# Designing a minibinder against a Mut7-C RNAse domain

The target was a Mut7-C RNAse domain-containing protein from unclassified Nitrospinota.

Target sequence: MKFIVDLTMGRLAKWLRIAGYDTVFYNSANLDKLIEIASKEGRMILTRNSGFIKKKKKTFEEKGIPFLLLTSDRVEDQLKGVAANFKLNLKGNPFTLCIDCNKPLVKISKEDVAGKVPEFVYQNYNEFVQCSNCKKIFWGGTHKERMEGIIKAVIEN

Starting binder: MSEEEEEEEEEEEMSEEEEAEQLKNLLEFLAKMNSIRDAIEILEYIESQGTVIMFVDGKLRLYTLNKAVLRLLIRALKEAEKEEEEEEEQ

Predicted starting complex, target first:
Amino acid sequence: MKFIVDLTMGRLAKWLRIAGYDTVFYNSANLDKLIEIASKEGRMILTRNSGFIKKKKKTFEEKGIPFLLLTSDRVEDQLKGVAANFKLNLKGNPFTLCIDCNKPLVKISKEDVAGKVPEFVYQNYNEFVQCSNCKKIFWGGTHKERMEGIIKAVIEN
Amino acid sequence: MSEEEEEEEEEEEMSEEEEAEQLKNLLEFLAKMNSIRDAIEILEYIESQGTVIMFVDGKLRLYTLNKAVLRLLIRALKEAEKEEEEEEEQ
């Protein structure tokens, strides 16, 4: 299941990527291009722009593009709404996509992380992943801890 | 014909409530650091990365705070670090 979001929803895109869902952040005003990407790549449109939905609903229906209008400006509410509406599997593959690049993350040894993260992080964390594209390093717990962390963030906030 | 009019688009803004909540959570985390220097290093990392994810007390946190806010915090902590060092040297 793949998503595309408009320029008002960049933080939601990052959270969807954390949960392992391929999500394009379309950071541009050209909404016709956004529709083209959604159609060609089989992506669901997530937006807060009700005018966009009103003007283009017929086009979405003709092209078979799923969409969801989100009304909250709080990212936690937005994520809850998407998860409920599309029945997202929160136990899927978290921490598999880069929050910035939308590209695969790969496991990296703690020895290879030395000097590349804050010393407190290096001393207190043992599990690291790295973006295959931008090489940015992320740290997290085990698979179980990552799943529980996402659930807590969605449910408790 | 298409009557699509592209209004001036609003860039994404965090709600004031979300900003306050992120700031509160970050400050609580920083207060648990072993030293002011550790807190400064975390803030500088967040500023340099733009967005960070970390586990704090078993919870997953996403920090997307405004760079201006982060820089003000860093400056305040560096001033506190200097004051502490000067008092110890006196």

All structures and binding outcomes were computed, not measured.

## Design 1

In E9S+E21H+Q49K+T51M, binder Glu9 had no stable contact and Glu21 grazed target Asn157. Binder Gln49 and Thr51 made backbone hydrogen bonds to target Lys136, and Thr51 also bonded to Lys14. The predicted change in binding was a large decrease.

No reliable pose emerged. Methionine lacks threonine's hydroxyl, and Lys49 may have been repelled by the target's lysines.

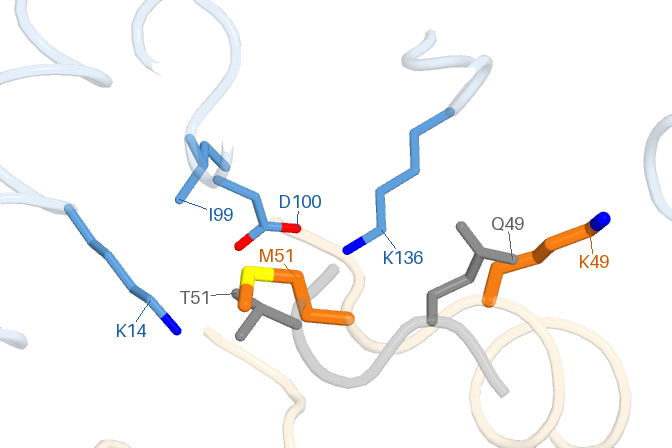
T51M and Q49K near target Lys14, Ile99 and Lys136, with old side chains gray, new ones orange and target residues blue. Each close-up shows one of several predicted models, with close polar atoms joined by dashes; the text goes by what most predictions agree on, which may be fewer bonds.

## Design 2

E3Q+E9D+Y45W+F55M changed two binder glutamates without lasting contacts, along with Tyr45, against target Pro118 and Trp139, and Phe55, against target Gly140, Glu145 and Arg146. Incorporating these was predicted to reduce affinity sharply.

The binder could not be placed with confidence. Both aromatic sites may be sensitive to shape.

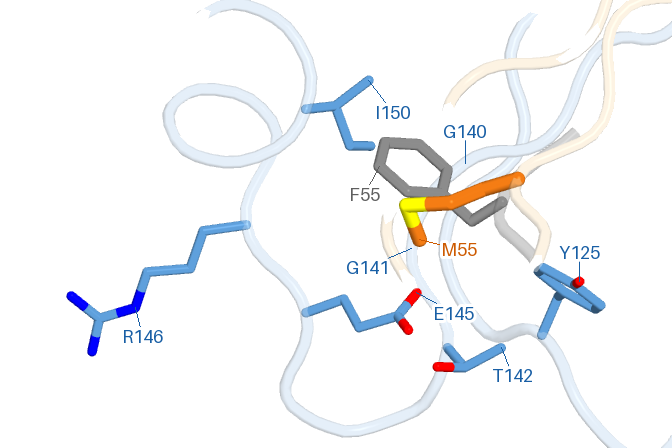
F55M near target Tyr125, Gly140, Glu145 and Arg146.

## Design 3

F29Y+T64D replaced binder Phe29, which rested on target Phe120, and Thr64, which brushed target Arg11. Checked in silico, the pair looked like an upgrade and became the baseline.

Tyr29 only grazed Phe120, while Asp64 formed a salt bridge with Arg11. That charge pairing was a plausible, though not isolated, cause.

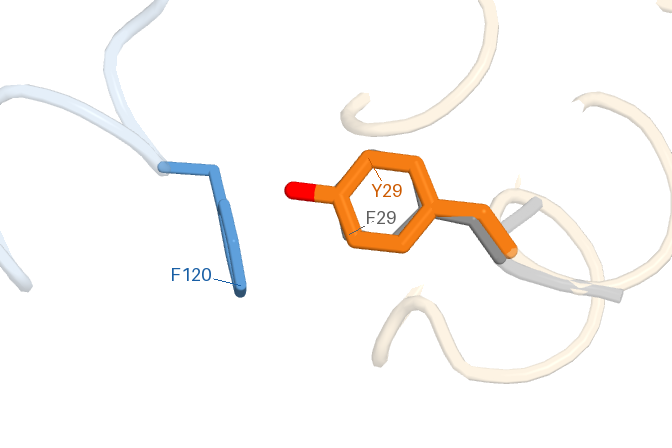
F29Y beside target Phe120.

## Design 4

T51S+I53A shortened binder loop residue Thr51, against target Lys14 and Ile99, and strand residue Ile53, against target Ile18 and Ile99. The pair left predicted binding about as it was, and the baseline stayed.

Ser51 lost its packing but kept the hydrogen bonds to Lys14 and Lys136, suggesting that the hydroxyl mattered more than the methyl. Ala53 still reached both isoleucines and added target Phe95.

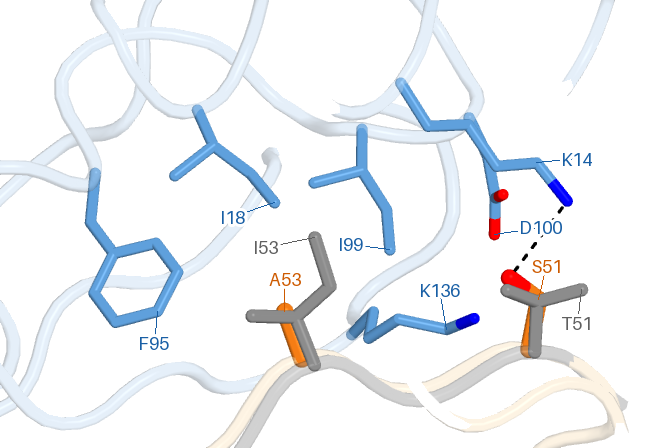
T51S and I53A near target Lys14, Ile18, Phe95 and Ile99.

## Design 5

I53A+M54F again trimmed binder Ile53 and changed its neighbor Met54, which lay on target Trp139. The short version was a prediction of worse binding, so neither was kept.

Phe54 stayed on Trp139, but Ala53 touched only Phe95. Reduced hydrophobic contact may have contributed.

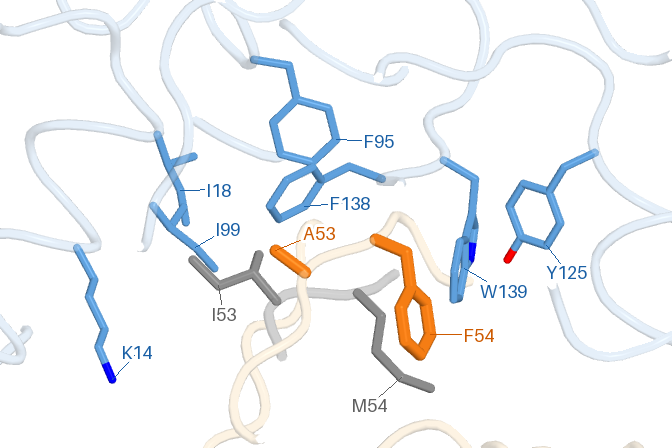
I53A and M54F near target Ile18, Phe95, Ile99 and Trp139.

## Design 6

K32L+I53A paired the same Ile53 replacement with one at binder Lys32, a helix residue without a steady partner. The takeaway was that modelled binding deteriorated, and the baseline stood.

The binder shifted, leaving Ala53 on target Ile18 alone and Leu32 skimming Phe120. Alanine's changing partners suggested that its fit depended on the surrounding pose.

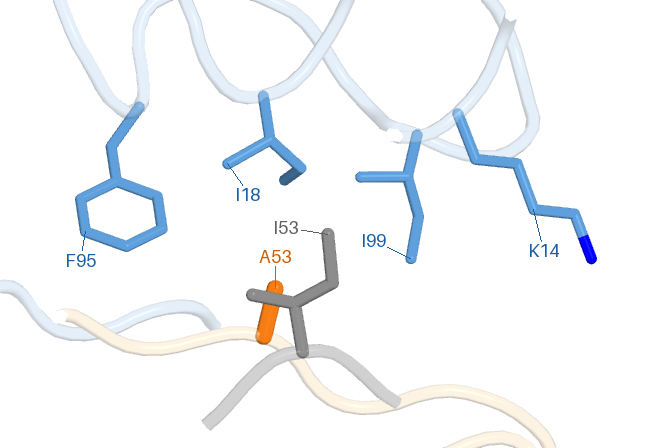
I53A near target Ile18, Phe95 and Ile99.

## Design 7

I53N+G58Q altered binder Ile53, still against target Ile18 and Ile99, and loop residue Gly58, just reaching target Gly149 and Lys152. The computed change in binding was a steep decrease.

No dependable complex formed. An amide may be costly in this hydrophobic patch, and losing glycine may have strained the turn between the binder's strands.

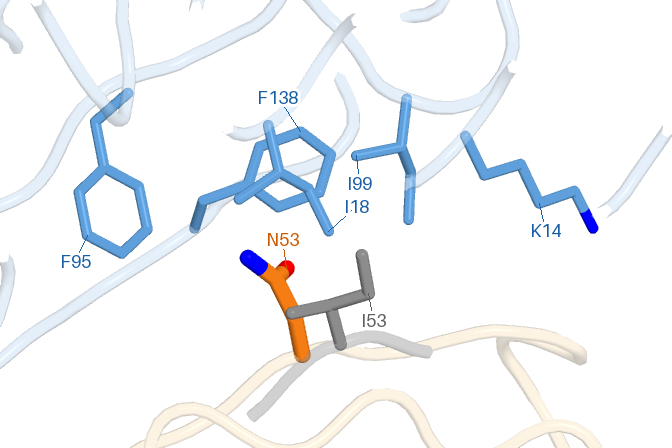
I53N near target Ile18, Phe95 and Ile99.

## Design 8

E12Q+E18N+T51I+K59E changed binder Glu12 and Glu18, both contacting target Arg11, Thr51, bonded to target Lys14, and Lys59, against target Lys152, Ala153 and Asn157. Incorporating them was expected to reduce affinity greatly.

The pose was uncertain. Removing two negative charges near Arg11 and the hydroxyl at 51 could each have contributed.

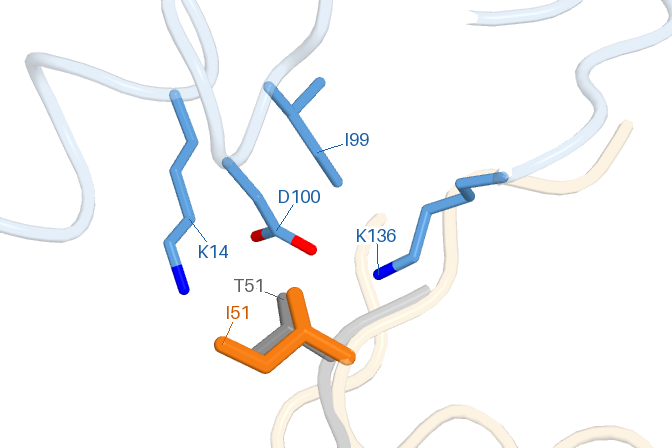
T51I, laid onto the earlier design's pose, near target Lys14, Ile99 and Lys136.

## Design 9

E11D+E41I replaced binder Glu11, against target Leu7, and helix residue Glu41, hydrogen-bonded to the backbone of target Glu119. In silico, this looked like a major downgrade.

No trustworthy placement was found. Isoleucine's side chain cannot hydrogen-bond, which offered one explanation.

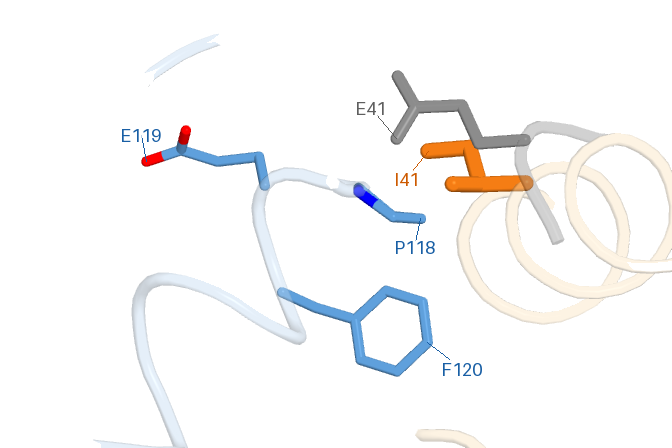
E41I near target Pro118, Glu119 and Phe120.

## Design 10

E3F+E18N changed binder Glu3, which had no regular contact, and Glu18, salt-bridged to target Arg11. The pair greatly weakened predicted binding.

Again the pose was unresolved. Both designs carrying E18N fared this way, consistent with a need for the charge, although neither tested it alone.

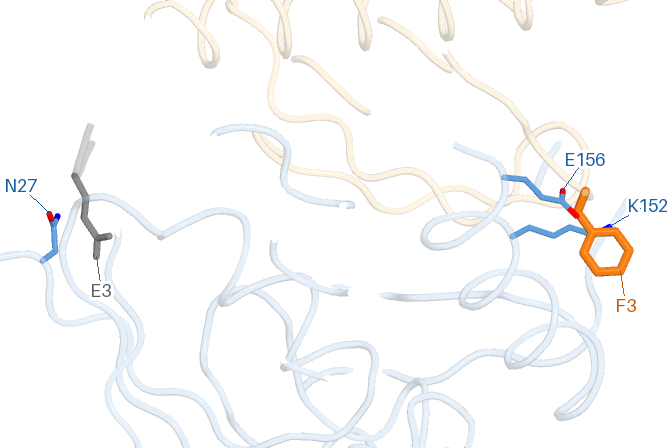
E3F, laid onto the earlier design's pose, with target Asn27, Lys152 and Glu156.

## Design 11

E13D+I42F+I53A+M54F combined the replacements of design 5 with changes at binder Glu13, which had no stable partner, and helix residue Ile42, against target Pro118. In short, binding was predicted to be better, and all four entered the baseline.

In a shifted pose, Phe42 covered target Pro118 and Val121, Ala53 met Phe95, and Phe54 lay on Trp139. Binder Glu17 gained a salt bridge to target Arg74. Since Asp13 made no steady contact, the larger ring at 42 was the likelier reason for the contrast with design 5.

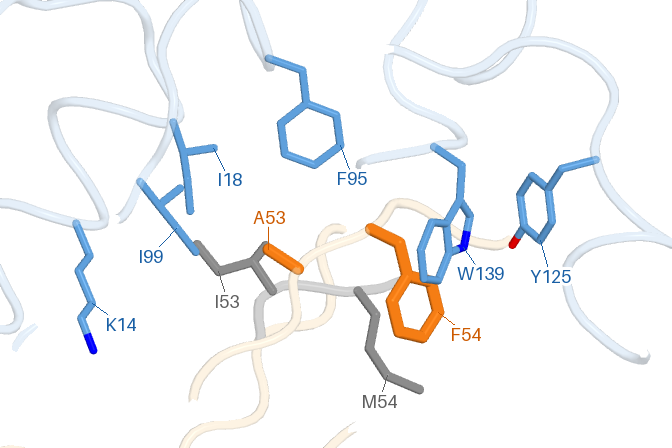
I53A and M54F near target Phe95, Ile99 and Trp139.

## Design 12

F42E+L60M replaced binder Phe42, on target Pro118 and Val121, and strand residue Leu60, on target Trp15, Ile18 and Phe95. The takeaway was that predicted binding deteriorated badly.

No convincing pose remained. A carboxylate probably suited the nonpolar Pro118 surface poorly, and methionine's own effect could not be separated.

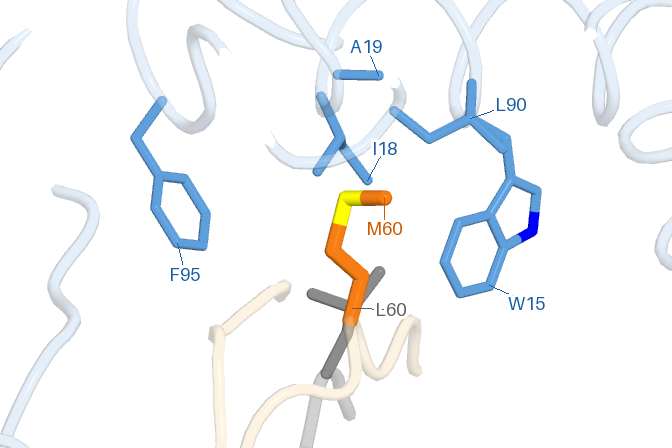
L60M near target Trp15, Ile18 and Phe95.

## Design 13

E3S+M14Q changed binder Glu3, still without a steady partner, and loop residue Met14, against target Arg11. The modelled change in binding was a decrease, so the baseline was retained.

Gln14 still lay against Arg11, and Ser3 found no lasting contact. The contacts did not explain the loss.

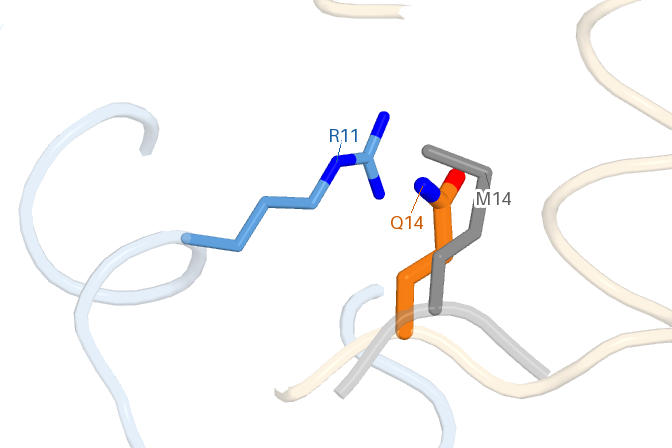
M14Q beside target Arg11.

## Design 14

Y29F+F42I restored two starting residues, replacing binder Tyr29, now on target Phe120, and Phe42, on target Pro118 and Val121. Incorporating them was predicted to reduce affinity substantially, and both were dropped.

The binder moved. Phe29 left Phe120 and grazed target Tyr125, Ile42 reached only Pro118, and binder Ala53 lost Phe95. One or both of the replaced residues probably helped hold the pose.

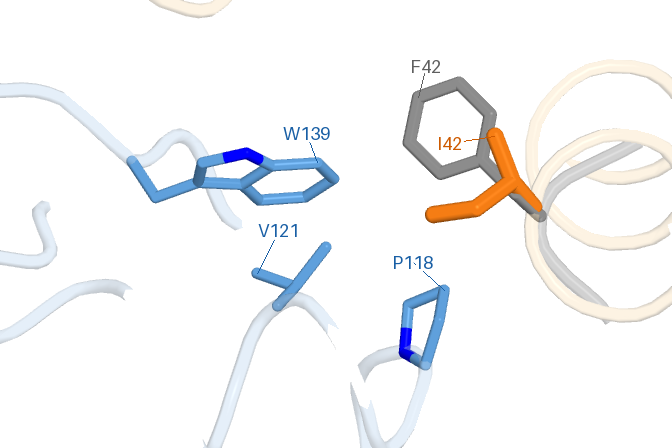
F42I near target Pro118, Val121 and Trp139.

## Design 15

E6Y+F54H replaced binder Glu6, which lacked a stable contact, and Phe54, against target Trp139. Checked computationally, the pair looked like an upgrade and was carried forward.

His54 kept the packing and added a hydrogen bond to Trp139, while Tyr6 only brushed target Asn27. A ring with polar nitrogens seemed to suit this site, even though several contacts with target Arg74 disappeared.

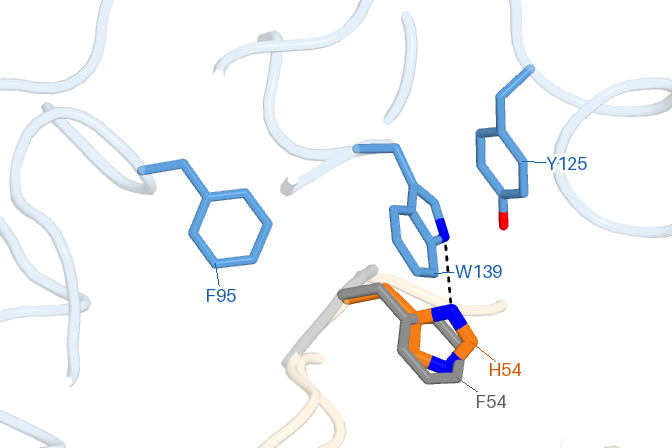
F54H near target Phe95, Tyr125 and Trp139.

## Design 16

E17Q+L60W changed binder Glu17, salt-bridged to target Arg74, and Leu60, on target Trp15, Ile18 and Phe95. The pair weakened computed binding severely, leaving the baseline in place.

Gln17 hardly reached Arg74. Trp60 added target Pro94, but the binder shifted and its Phe42 traded Pro118 and Val121 for Phe120. Lost charge, excess bulk or both may have been responsible.

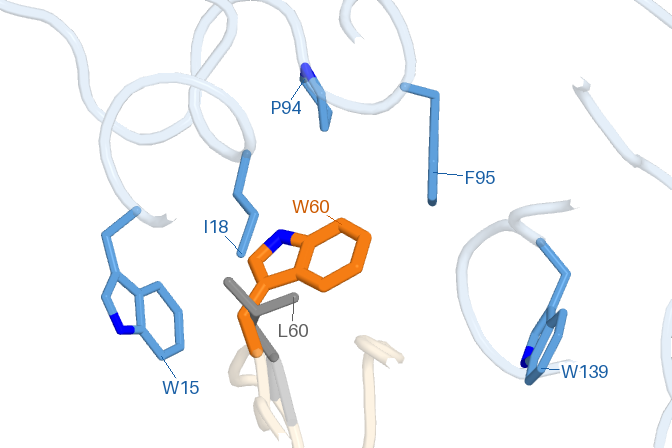
L60W near target Trp15, Ile18, Pro94 and Phe95.

## Design 17

E12R+H54F replaced binder Glu12, by now without a steady contact, and His54, bonded to target Trp139. The short version was that predicted binding was weaker, and neither was adopted.

In a shifted pose, Phe54 touched Trp139 without the hydrogen bond, and Arg12 grazed target Thr8 and Arg48. This supported histidine at 54, although a positive charge near Arg48 could also have hurt.

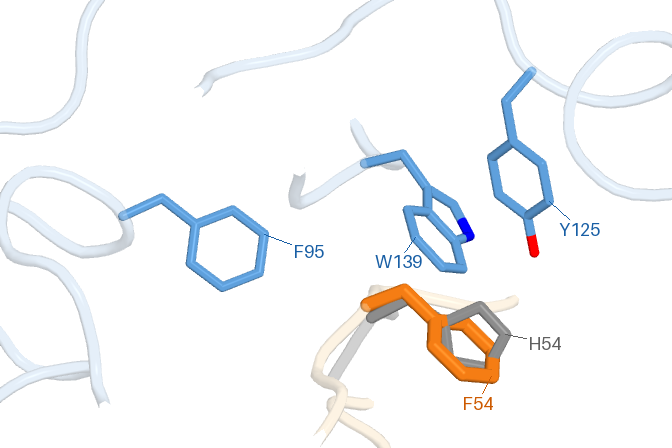
H54F near target Phe95, Tyr125 and Trp139.

## What the predictions favor

Design 15 was the best overall, with a confidently modelled interface and far better predicted binding than the start. It carried E6Y+E13D+F29Y+I42F+I53A+M54H+T64D.

Final binder: MSEEEYEEEEEEDMSEEEEAEQLKNLLEYLAKMNSIRDAIEFLEYIESQGTVAHFVDGKLRLYDLNKAVLRLLIRALKEAEKEEEEEEEQ

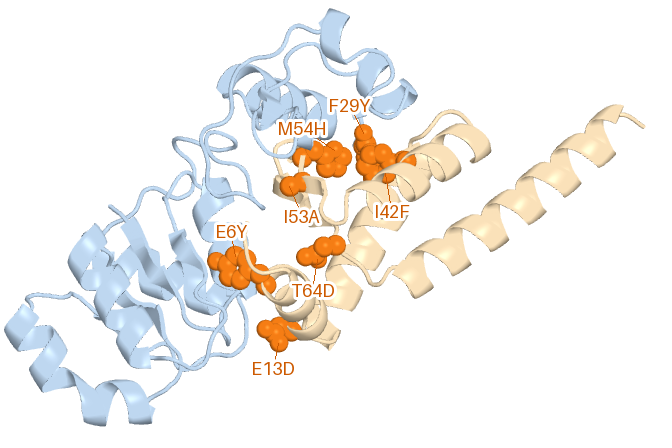
The final complex, with the target pale blue, the binder pale orange and side chains that differ from the start as orange spheres.

Because replacements always came in groups, these preferences are inferences. The predictions favor aromatic binder residues on the target's nonpolar surfaces: Tyr29 on Phe120, Phe42 on Pro118 and Val121, Tyr45 on Pro118 and Trp139, and Phe55 on Phe95, Gly140 and Arg146. Binder Leu60 suits the target's Trp15, Ile18 and Phe95 patch, and position 53 accepts isoleucine or, in some contexts, alanine.

At the polar sites, they favor histidine at binder position 54 for target Trp139, a small hydroxyl side chain at 51 for Lys14, and Glu41 for the Glu119 backbone. Acidic binder residues complement the target's positive charges: Glu17 for Arg74, Glu18 for Arg11, and Asp64 for Arg11 and Lys14.

The changes to avoid are neutralizing binder Glu17 or Glu18, placing polar or charged groups at 42 or 53, removing the hydroxyl at 51, and replacing Leu60 with methionine or tryptophan.